We start with an antibody Fv, a paired heavy and light variable domain, seated against the chemotaxis protein CheX from Tranquillimonas rosea. All the structures and binding effects we discuss come from computer prediction, with no laboratory measurement behind them.

The target sequence: MPDALLLSDRLDHAATAALHADLLARRGTALEVDGRKVTFLGTLAAQLLVSAKKTWAQDGLAFHITPSEDMAAQVDGLGLGEELLDGEAPR

The starting design: VH: QVQLVQSGAEVKKPGESVKVSCKASGYNFLENGIHWVRQAPGQGLEWMGWIRTDSGETQYNEKFKGRVTITADKSTSTAYMELSSLRSEDTAVYYCARMLVDSAYWGQGTTVTVSS VL: DIQMTQSPSSLSASVGDRVTITCKASQNIDDNLAWYQQKPGKAPKLLISSADDLESGVPSRFSGSGSGTDFTLTISSLQPEDFATYFCQQDYSLAFTFGQGTKVEIK

The two are predicted to dock like this:
């Protein structure tokens, strides 16, 4: 889908501000997040994605992340697998 | 069990305002927003707006912007919808709803009748 | 806003008939389409979410299909309790919008 938000390969502290702006720009519409290129997921970026998922749930709108293997492992290592990656089938 | 219980029916005159309440129970009120939808007699459903219950942030259908105000009281788990400058065409059943991607919970509806 | 157009606006059918209702979105909404049933004097009841996901407790005679702009609700063998009005709704973007409804009546 042309509307997917493509995550950069390194979601470190410096990348978090851009991610926040990208998420805000798409609020009010169902969102596909493409994380297949992600090799590093920083804690701030992970927390931001969790916050976004909660915001979309409040809106009643779909929010789904397709992770890379590295991203999925890092999410699990942070204890966020259920909260962030659970529930939605890939599109 | 998730329940949304609305206030009772209202009879109003043109130019007046109405405020409908929606008390939520059976879930954490701050997890999901509350939507307001109305239905005129014999007509379809019309989305009026929404409130994010944890922040109080709102979004309104442009058709009603300026006349509708949606609020929430966290302490009582109650959302409110106020419609001002009522007209006869505002006669409808007003619903509150908790809408999720894979489920929906609706209040029982509140009939508002606007007549001279 | 995304316009949702249902057809037909009404239909007459007998118990046991296969009923098909269509819904067309004015733009691509992926699978963000819900189907509701509403009986007189009652709040709408969600039947199907995400175009084809049957809600818990909804009979298997109901099914949904489609993606993008064209969606279908099918009742494989109409039962007496299925005489109602059916609405589609997009949940792709706020403001949510509904189809005009399809009234299913006894023939």
């Amino acid at each position: 889908m042309p509307d997917a938000l493509l995550l950069s390969d390194r979601l470190d502290h410096a990348a978090t501000a851009a991610l926040h702006a990208d998420l805000l720009a798409r609020r009010g519409t169902a969102l596909e997040v493409d994380g297949r290129k992600v090799t590093f997921l920083g804690t701030l970026a992970a927390q931001l994605l969790v916050s976004a998922k909660k915001t979309w749930a409040q809106d009643g709108l779909a929010f789904h992340i397709t992770p890379s293997e590295d991203m999925a492992a890092q999410v699990d290592g942070l204890g966020l697998g259920e909260e962030l990656l659970d529930g939605e089938a890939p599109r | 069990q998730v329940q949304l219980v609305q206030s009772g029916a209202e009879v109003k005159k043109p130019g007046e305002s109405v405020k409908v309440s929606c008390k939520a129970s059976g879930y954490n009120f701050l997890e999901n927003g509350i939507h307001w939808v109305r239905q005129a007699p014999g007509q379809g459903l019309e989305w009026m707006g929404w409130i994010r219950t944890d922040s109080g942030e709102t979004q309104y259908n442009e058709k009603f912007k300026g006349r509708v105000t949606i609020t929430a009281d966290k302490s009582t788990s109650t959302a409110y919808m106020e419609l001002s400058s009522l007209r006869s065409e505002d006669t409808a059943v007003y619903y509150c709803a908790r809408m999720l991607v894979d489920s929906a919970y609706w209040g029982q509806g509140t009939t508002v009748t606007v007549s001279s | 806003d995304i316009q949702m157009t249902q057809s037909p606006s009404s239909l007459s059918a007998s118990v046991g008939d296969r009923v098909t209702i269509t819904c067309k979105a004015s733009q691509n909404i992926d699978d963000n389409l819900a189907w509701y049933q509403q009986k007189p004097g009652k709040a709408p009841k969600l039947l199907i979410s995400s175009a084809d996901d049957l809600e818990s407790g909804v009979p298997s005679r109901f099914s949904g299909s489609g993606s993008g702009t064209d969606f279908t609700l099918t009742i494989s063998s109409l039962q007496p309790e299925d005489f109602a009005t059916y609405f589609c709704q997009q949940d792709y973007s706020l403001a949510f919008t509904f189809g005009q409804g399809t009234k299913v009546e006894i023939k």

Numbering runs sequentially along each chain. Antibody residues are labelled heavy or light, and unlabelled residues belong to the target.

The heavy chain gathers around the end of a target helix, where its first two binding loops, CDR-H1 and CDR-H2, hydrogen-bond to Gln58. CDR-H3 rests on Leu61 and Ala62 just beyond. The light chain's CDR-L3 bridges this region and the neighbouring loop from Gly28 to Ala30. Each round mutates the best design so far, which we call the template.

## Round 1: heavy 32 and 101

We change heavy asparagine 32 to tyrosine and heavy valine 101 to phenylalanine, and the pair is predicted to be helpful. Heavy Tyr32 only grazes Ala57 and Gln58, as the asparagine does. Heavy Phe101 keeps the valine's contacts with Leu61 and Ala62, reaches His64, and adds a backbone hydrogen bond with Gly60. Nearby, heavy Leu100 settles against Ala57 and Gly60, while light Tyr92 loses its packing against Ala30. The contacts point toward the phenylalanine, but we cannot divide the credit. Both mutations enter the template.

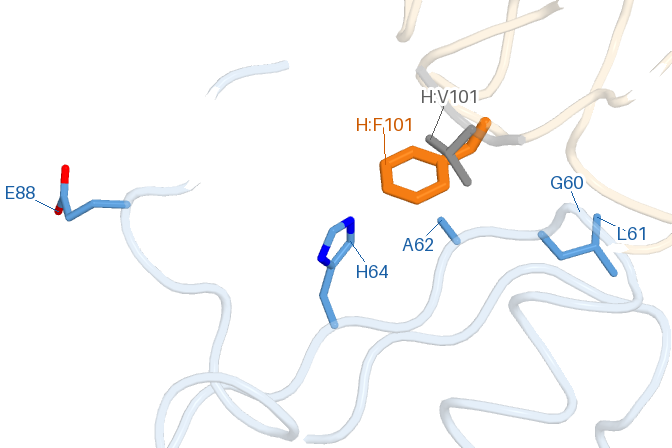
Heavy valine 101 to phenylalanine beside Gly60, Leu61, Ala62 and His64, with the old side chain gray, the new one orange and the target's residues blue. The close-ups each come from a single predicted structure, whose polar contacts are dashed; the text counts only contacts that most of the models share.

## Round 2: heavy 31 and 102

Heavy glutamate 31 to leucine, with heavy aspartate 102 to tryptophan, is predicted to be very harmful. In the template, heavy Glu31 bonds to Gln58 through its backbone, and heavy Asp102 has no stable partner on the target. The variant cannot be placed reliably, so we have no new contacts to read. Trading two charges for bulky hydrophobic groups may disturb the loops. We keep the template.

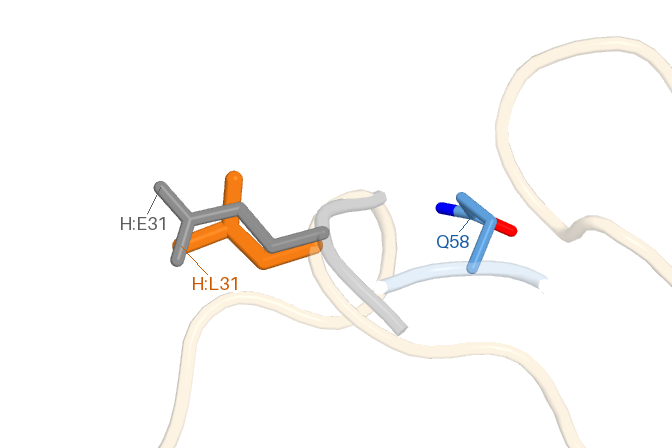
Heavy glutamate 31 to leucine near Gln58, with the variant laid onto the template's pose.

## Round 3: heavy 30 and 33

Next come heavy leucine 30 to valine and heavy glycine 33 to proline, together predicted to be severely harmful. Both original residues hold Gln58 through their backbones, and the variant has no dependable binding pose. Proline lacks an amide hydrogen and restricts the backbone, making it a plausible cause, though the valine may contribute. Neither is kept.

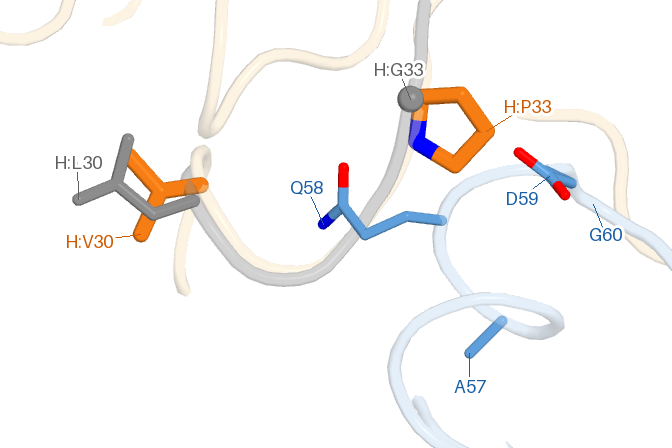
Heavy glycine 33 to proline and heavy leucine 30 to valine, with Ala57, Gln58, Asp59 and Gly60.

## Round 4: heavy 54

Heavy aspartate 54 to asparagine is predicted to be harmless, with no real gain. The similarly shaped amide lies against Gln58 just as the acid does, so the charge seems dispensable. Heavy Trp50 loses its contacts with Gln58 and heavy Gly33 loses one hydrogen bond to it, at no evident cost. The template keeps its aspartate.

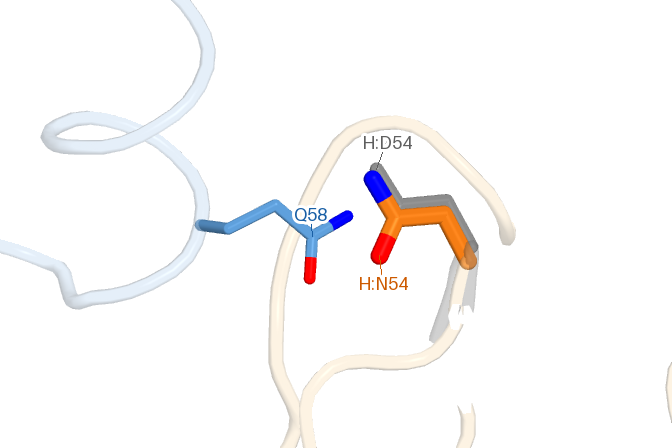
Heavy aspartate 54 to asparagine beside Gln58.

## Round 5: heavy 32 and light 28

For heavy tyrosine 32 to phenylalanine plus light asparagine 28 to alanine, the prediction is again harmless. Without its hydroxyl, the heavy ring sits more snugly on Ala57, while the shortened light residue gives up a faint touch on Pro2. These look like marginal contacts, and the template is unchanged.

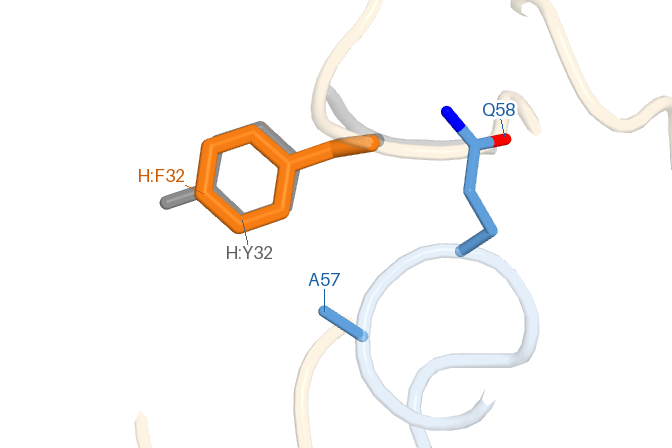
Heavy tyrosine 32 to phenylalanine near Ala57 and Gln58.

## Round 6: heavy 100

Heavy leucine 100 to serine is predicted to be very helpful. Yet where leucine presses on Ala57 and Gly60, serine merely brushes Gly60. Two hydrogen bonds also disappear, from heavy Glu31 to Gln58 and from heavy Arg52 to Thr55. The contacts do not explain the gain. Perhaps a small polar side chain lets CDR-H3 fit the helix end with less crowding. The serine joins the template.

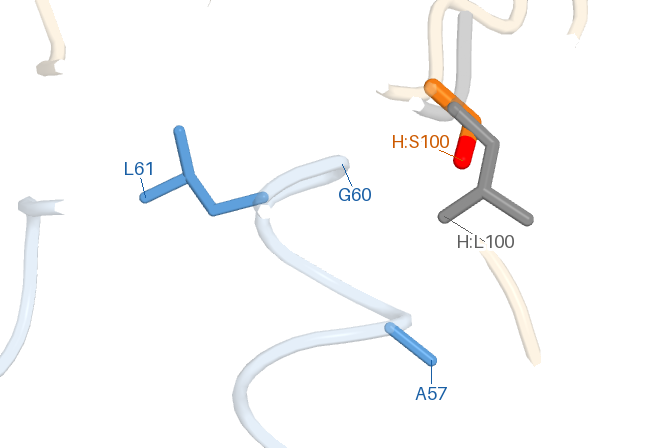
Heavy leucine 100 to serine beside Ala57, Gly60 and Leu61.

## Round 7: light 32 and 91

Changing light asparagine 32 to tyrosine and light aspartate 91 to leucine is predicted to be helpful. The asparagine scarcely reaches Ala30 and Ala62, whereas the broad ring covers both small nonpolar side chains. Light Leu91 only skims Leu61, but it removes a charge from beside that hydrophobic residue. Heavy Ser100 and light Phe96 gain packing on Gly60, and light Tyr92 on Pro2, while heavy Phe101 leaves Leu61. Either mutation could be responsible, and we carry both forward.

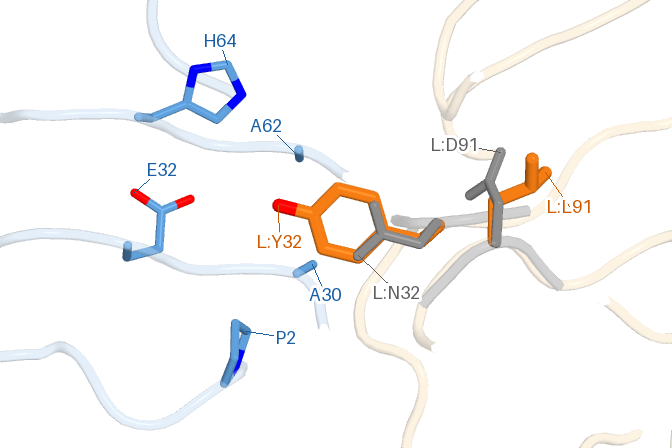
Light asparagine 32 to tyrosine and light aspartate 91 to leucine, with Pro2, Ala30, Glu32, Ala62 and His64.

## Round 8: heavy 99

Heavy methionine 99 to isoleucine makes no predicted difference, so we count it harmless. Both hydrophobic side chains make only glancing contact with Gly60, which suggests that the interface asks little of this position. Methionine stays.

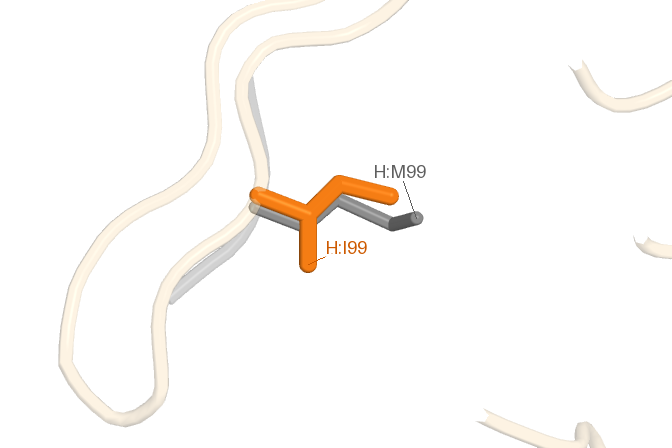
Heavy methionine 99 to isoleucine, with no target residue close enough to be drawn.

## Round 9: heavy 101 and light 50

Heavy phenylalanine 101 to isoleucine, paired with light serine 50 to alanine, is predicted to be harmful. Light position 50 has no lasting target contact in either form. Heavy Ile101 still meets Ala62 but lacks the backbone bond with Gly60, as the starting valine does. Branching next to the backbone may disfavor that geometry, although this pair cannot isolate the cause. The template stands.

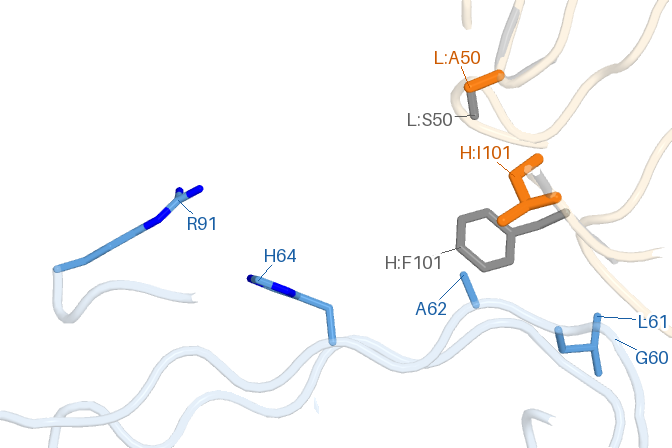
Heavy phenylalanine 101 to isoleucine and light serine 50 to alanine, with Gly60, Leu61, Ala62, His64 and Arg91.

## Round 10: heavy 32

With heavy tyrosine 32 to histidine, we get a harmless change in the prediction. The smaller ring skirts Ala57 and Gln58 just as tyrosine does, and heavy Phe101 regains Leu61. This position appears to accept several kinds of ring, and we stay with tyrosine.

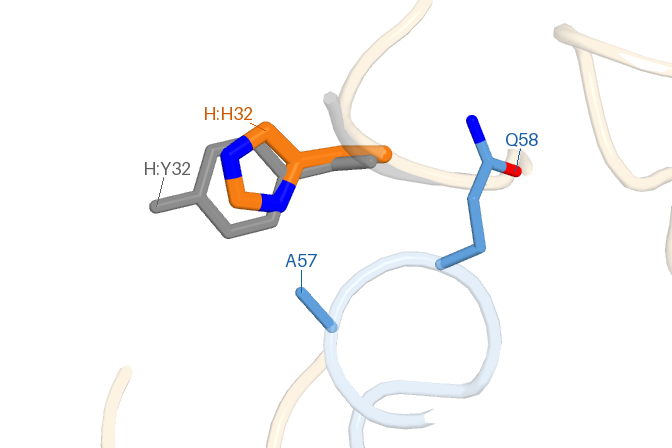
Heavy tyrosine 32 to histidine near Ala57 and Gln58.

## Round 11: heavy 57 and light 93

Heavy glutamate 57 to aspartate and light serine 93 to alanine are jointly predicted to be harmless. The shorter acid loses the salt bridge with Arg27, and heavy Arg52 stops packing against Thr55. Light Ala93 rests on Thr29 as serine does. Neither the salt bridge nor the serine hydroxyl seems essential, but nothing is gained, so the template remains.

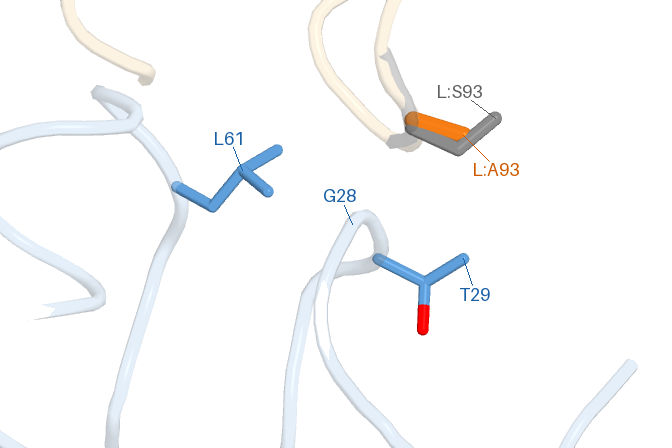
Light serine 93 to alanine with Gly28, Thr29 and Leu61.

## Round 12: heavy 33

On its own, heavy glycine 33 to proline is predicted to be harmful. Glycine hydrogen-bonds to Gln58 through its backbone, while proline only leans against it. Heavy Trp50 also releases Asp59, and heavy Arg52 releases Thr55, though heavy Phe101 picks up Leu61. Here the cost belongs to proline, probably because packing cannot replace those bonds. We retain glycine.

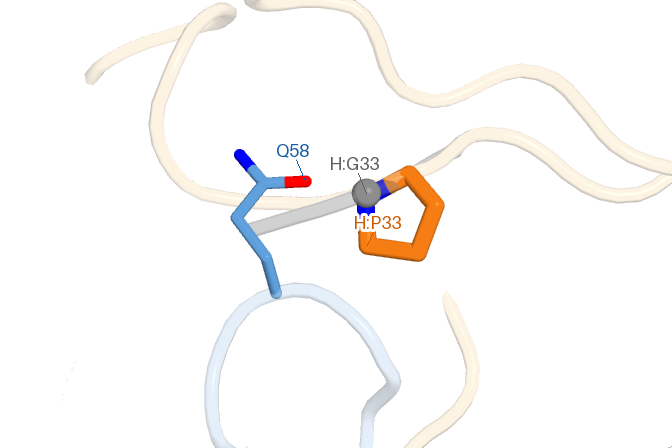
Heavy glycine 33 to proline beside Gln58.

## Round 13: heavy 33 and light 30

Combining heavy glycine 33 to proline with light aspartate 30 to glycine is predicted to be harmful too. Proline again forfeits the bonds to Gln58, heavy Thr53 loses its backbone bond there, and heavy Arg52 leaves Thr55. Light Asp30 bonds to the Met1 backbone and lies against Met1 and Pro2, which glycine hardly reaches. New contacts from light Tyr32 to Glu32 and heavy Phe101 to Leu61 do not compensate. Since proline alone is already costly, the glycine's share is unclear. Neither is adopted.

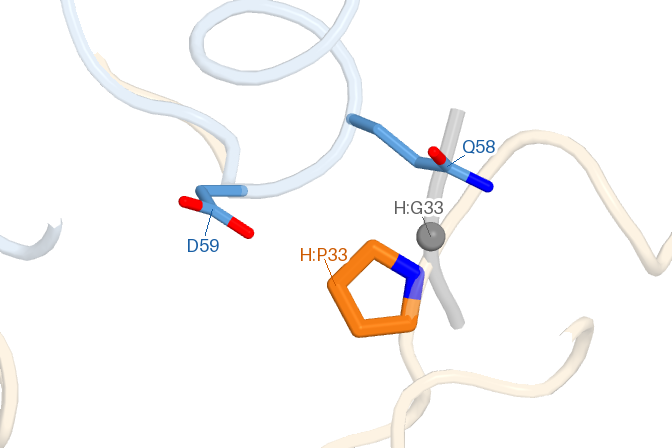
Heavy glycine 33 to proline with Gln58 and Asp59.

## Round 14: heavy 54 and 101

The prediction for heavy aspartate 54 to asparagine with heavy phenylalanine 101 to proline is harmful. Heavy Asn54 still lies against Gln58 and is neutral alone in round 4, so suspicion falls on the proline. It contacts Leu61 and Ala62 but loses the backbone bond with Gly60. Heavy Arg52 also leaves Thr55, and heavy Gly33 drops a bond to Gln58. Gains elsewhere, including a salt bridge from light Asp31 to Arg91, fall short. The template holds.

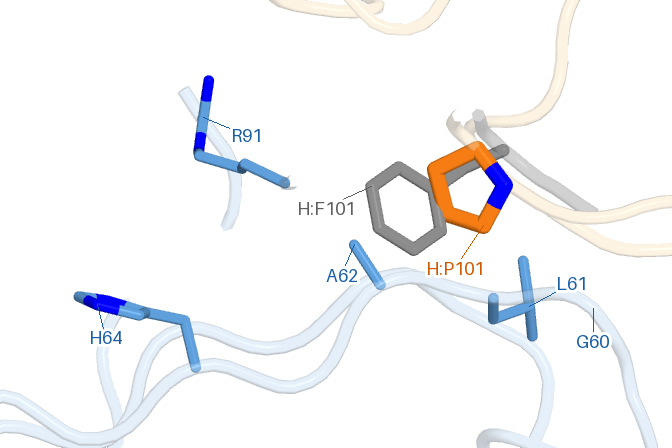
Heavy phenylalanine 101 to proline with Gly60, Leu61, Ala62, His64 and Arg91.

## Round 15: light 93 and 96

Light serine 93 to leucine and light phenylalanine 96 to aspartate are predicted to be strongly harmful together. In the template, the serine touches Thr29 and the ring covers Gly60 and Leu61. The variant finds no trustworthy pose. Putting a charge against that nonpolar patch is the likelier problem, though leucine could also crowd Thr29. We discard both.

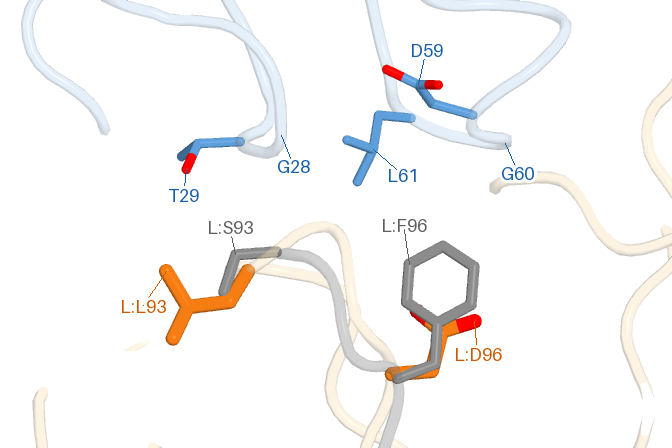
Light serine 93 to leucine and light phenylalanine 96 to aspartate, laid onto the template's pose, with Gly28, Thr29, Asp59, Gly60 and Leu61.

## The resulting design

The best design is the template from round 7, carrying heavy Tyr32, Ser100 and Phe101 with light Tyr32 and Leu91. It is predicted to bind far better than the start, with a confidently modelled interface.

Its sequence: VH: QVQLVQSGAEVKKPGESVKVSCKASGYNFLEYGIHWVRQAPGQGLEWMGWIRTDSGETQYNEKFKGRVTITADKSTSTAYMELSSLRSEDTAVYYCARMSFDSAYWGQGTTVTVSS VL: DIQMTQSPSSLSASVGDRVTITCKASQNIDDYLAWYQQKPGKAPKLLISSADDLESGVPSRFSGSGSGTDFTLTISSLQPEDFATYFCQQLYSLAFTFGQGTKVEIK

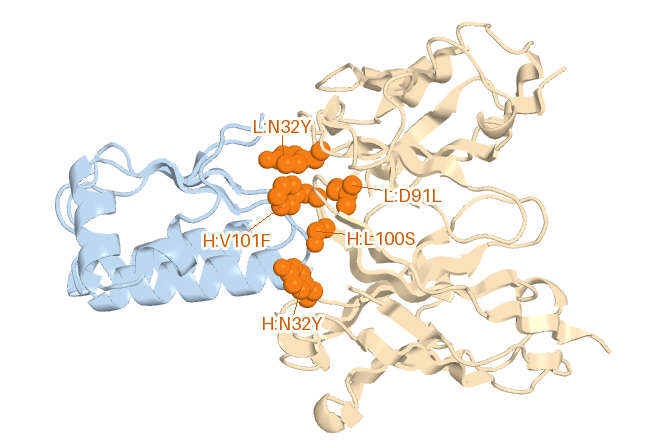
The whole final complex, with the target pale blue, the antibody pale orange and the side chains that differ from the start as orange spheres.

So what does CheX want? The predictions favor backbone hydrogen bonds around the helix end. Gln58 is held by heavy Leu30, Gly33, Trp50 and Thr53, with heavy Arg52 pairing with Asp59 next door. Beside Gly60, they favor a small serine at heavy 100 and phenylalanine at heavy 101, whose backbone bonds to that glycine.

On the light side, the favored design covers the patch of Ala30, Gly60, Leu61 and Ala62 with light Tyr32, Leu94 and Phe96, and has leucine in place of an acid at light 91. The backbones of light Tyr92 and Leu94 anchor Ala30 and Gly28.

Conservative swaps appear tolerated at heavy 32, 54, 57 and 99 and at light 93. The predictions argue against proline at heavy 33 and leucine at heavy 100. With less certainty, because these mutations come in pairs, they also disfavor isoleucine or proline at heavy 101, a charge at light 96, and bulky hydrophobic replacements for the acids at heavy 31 and 102.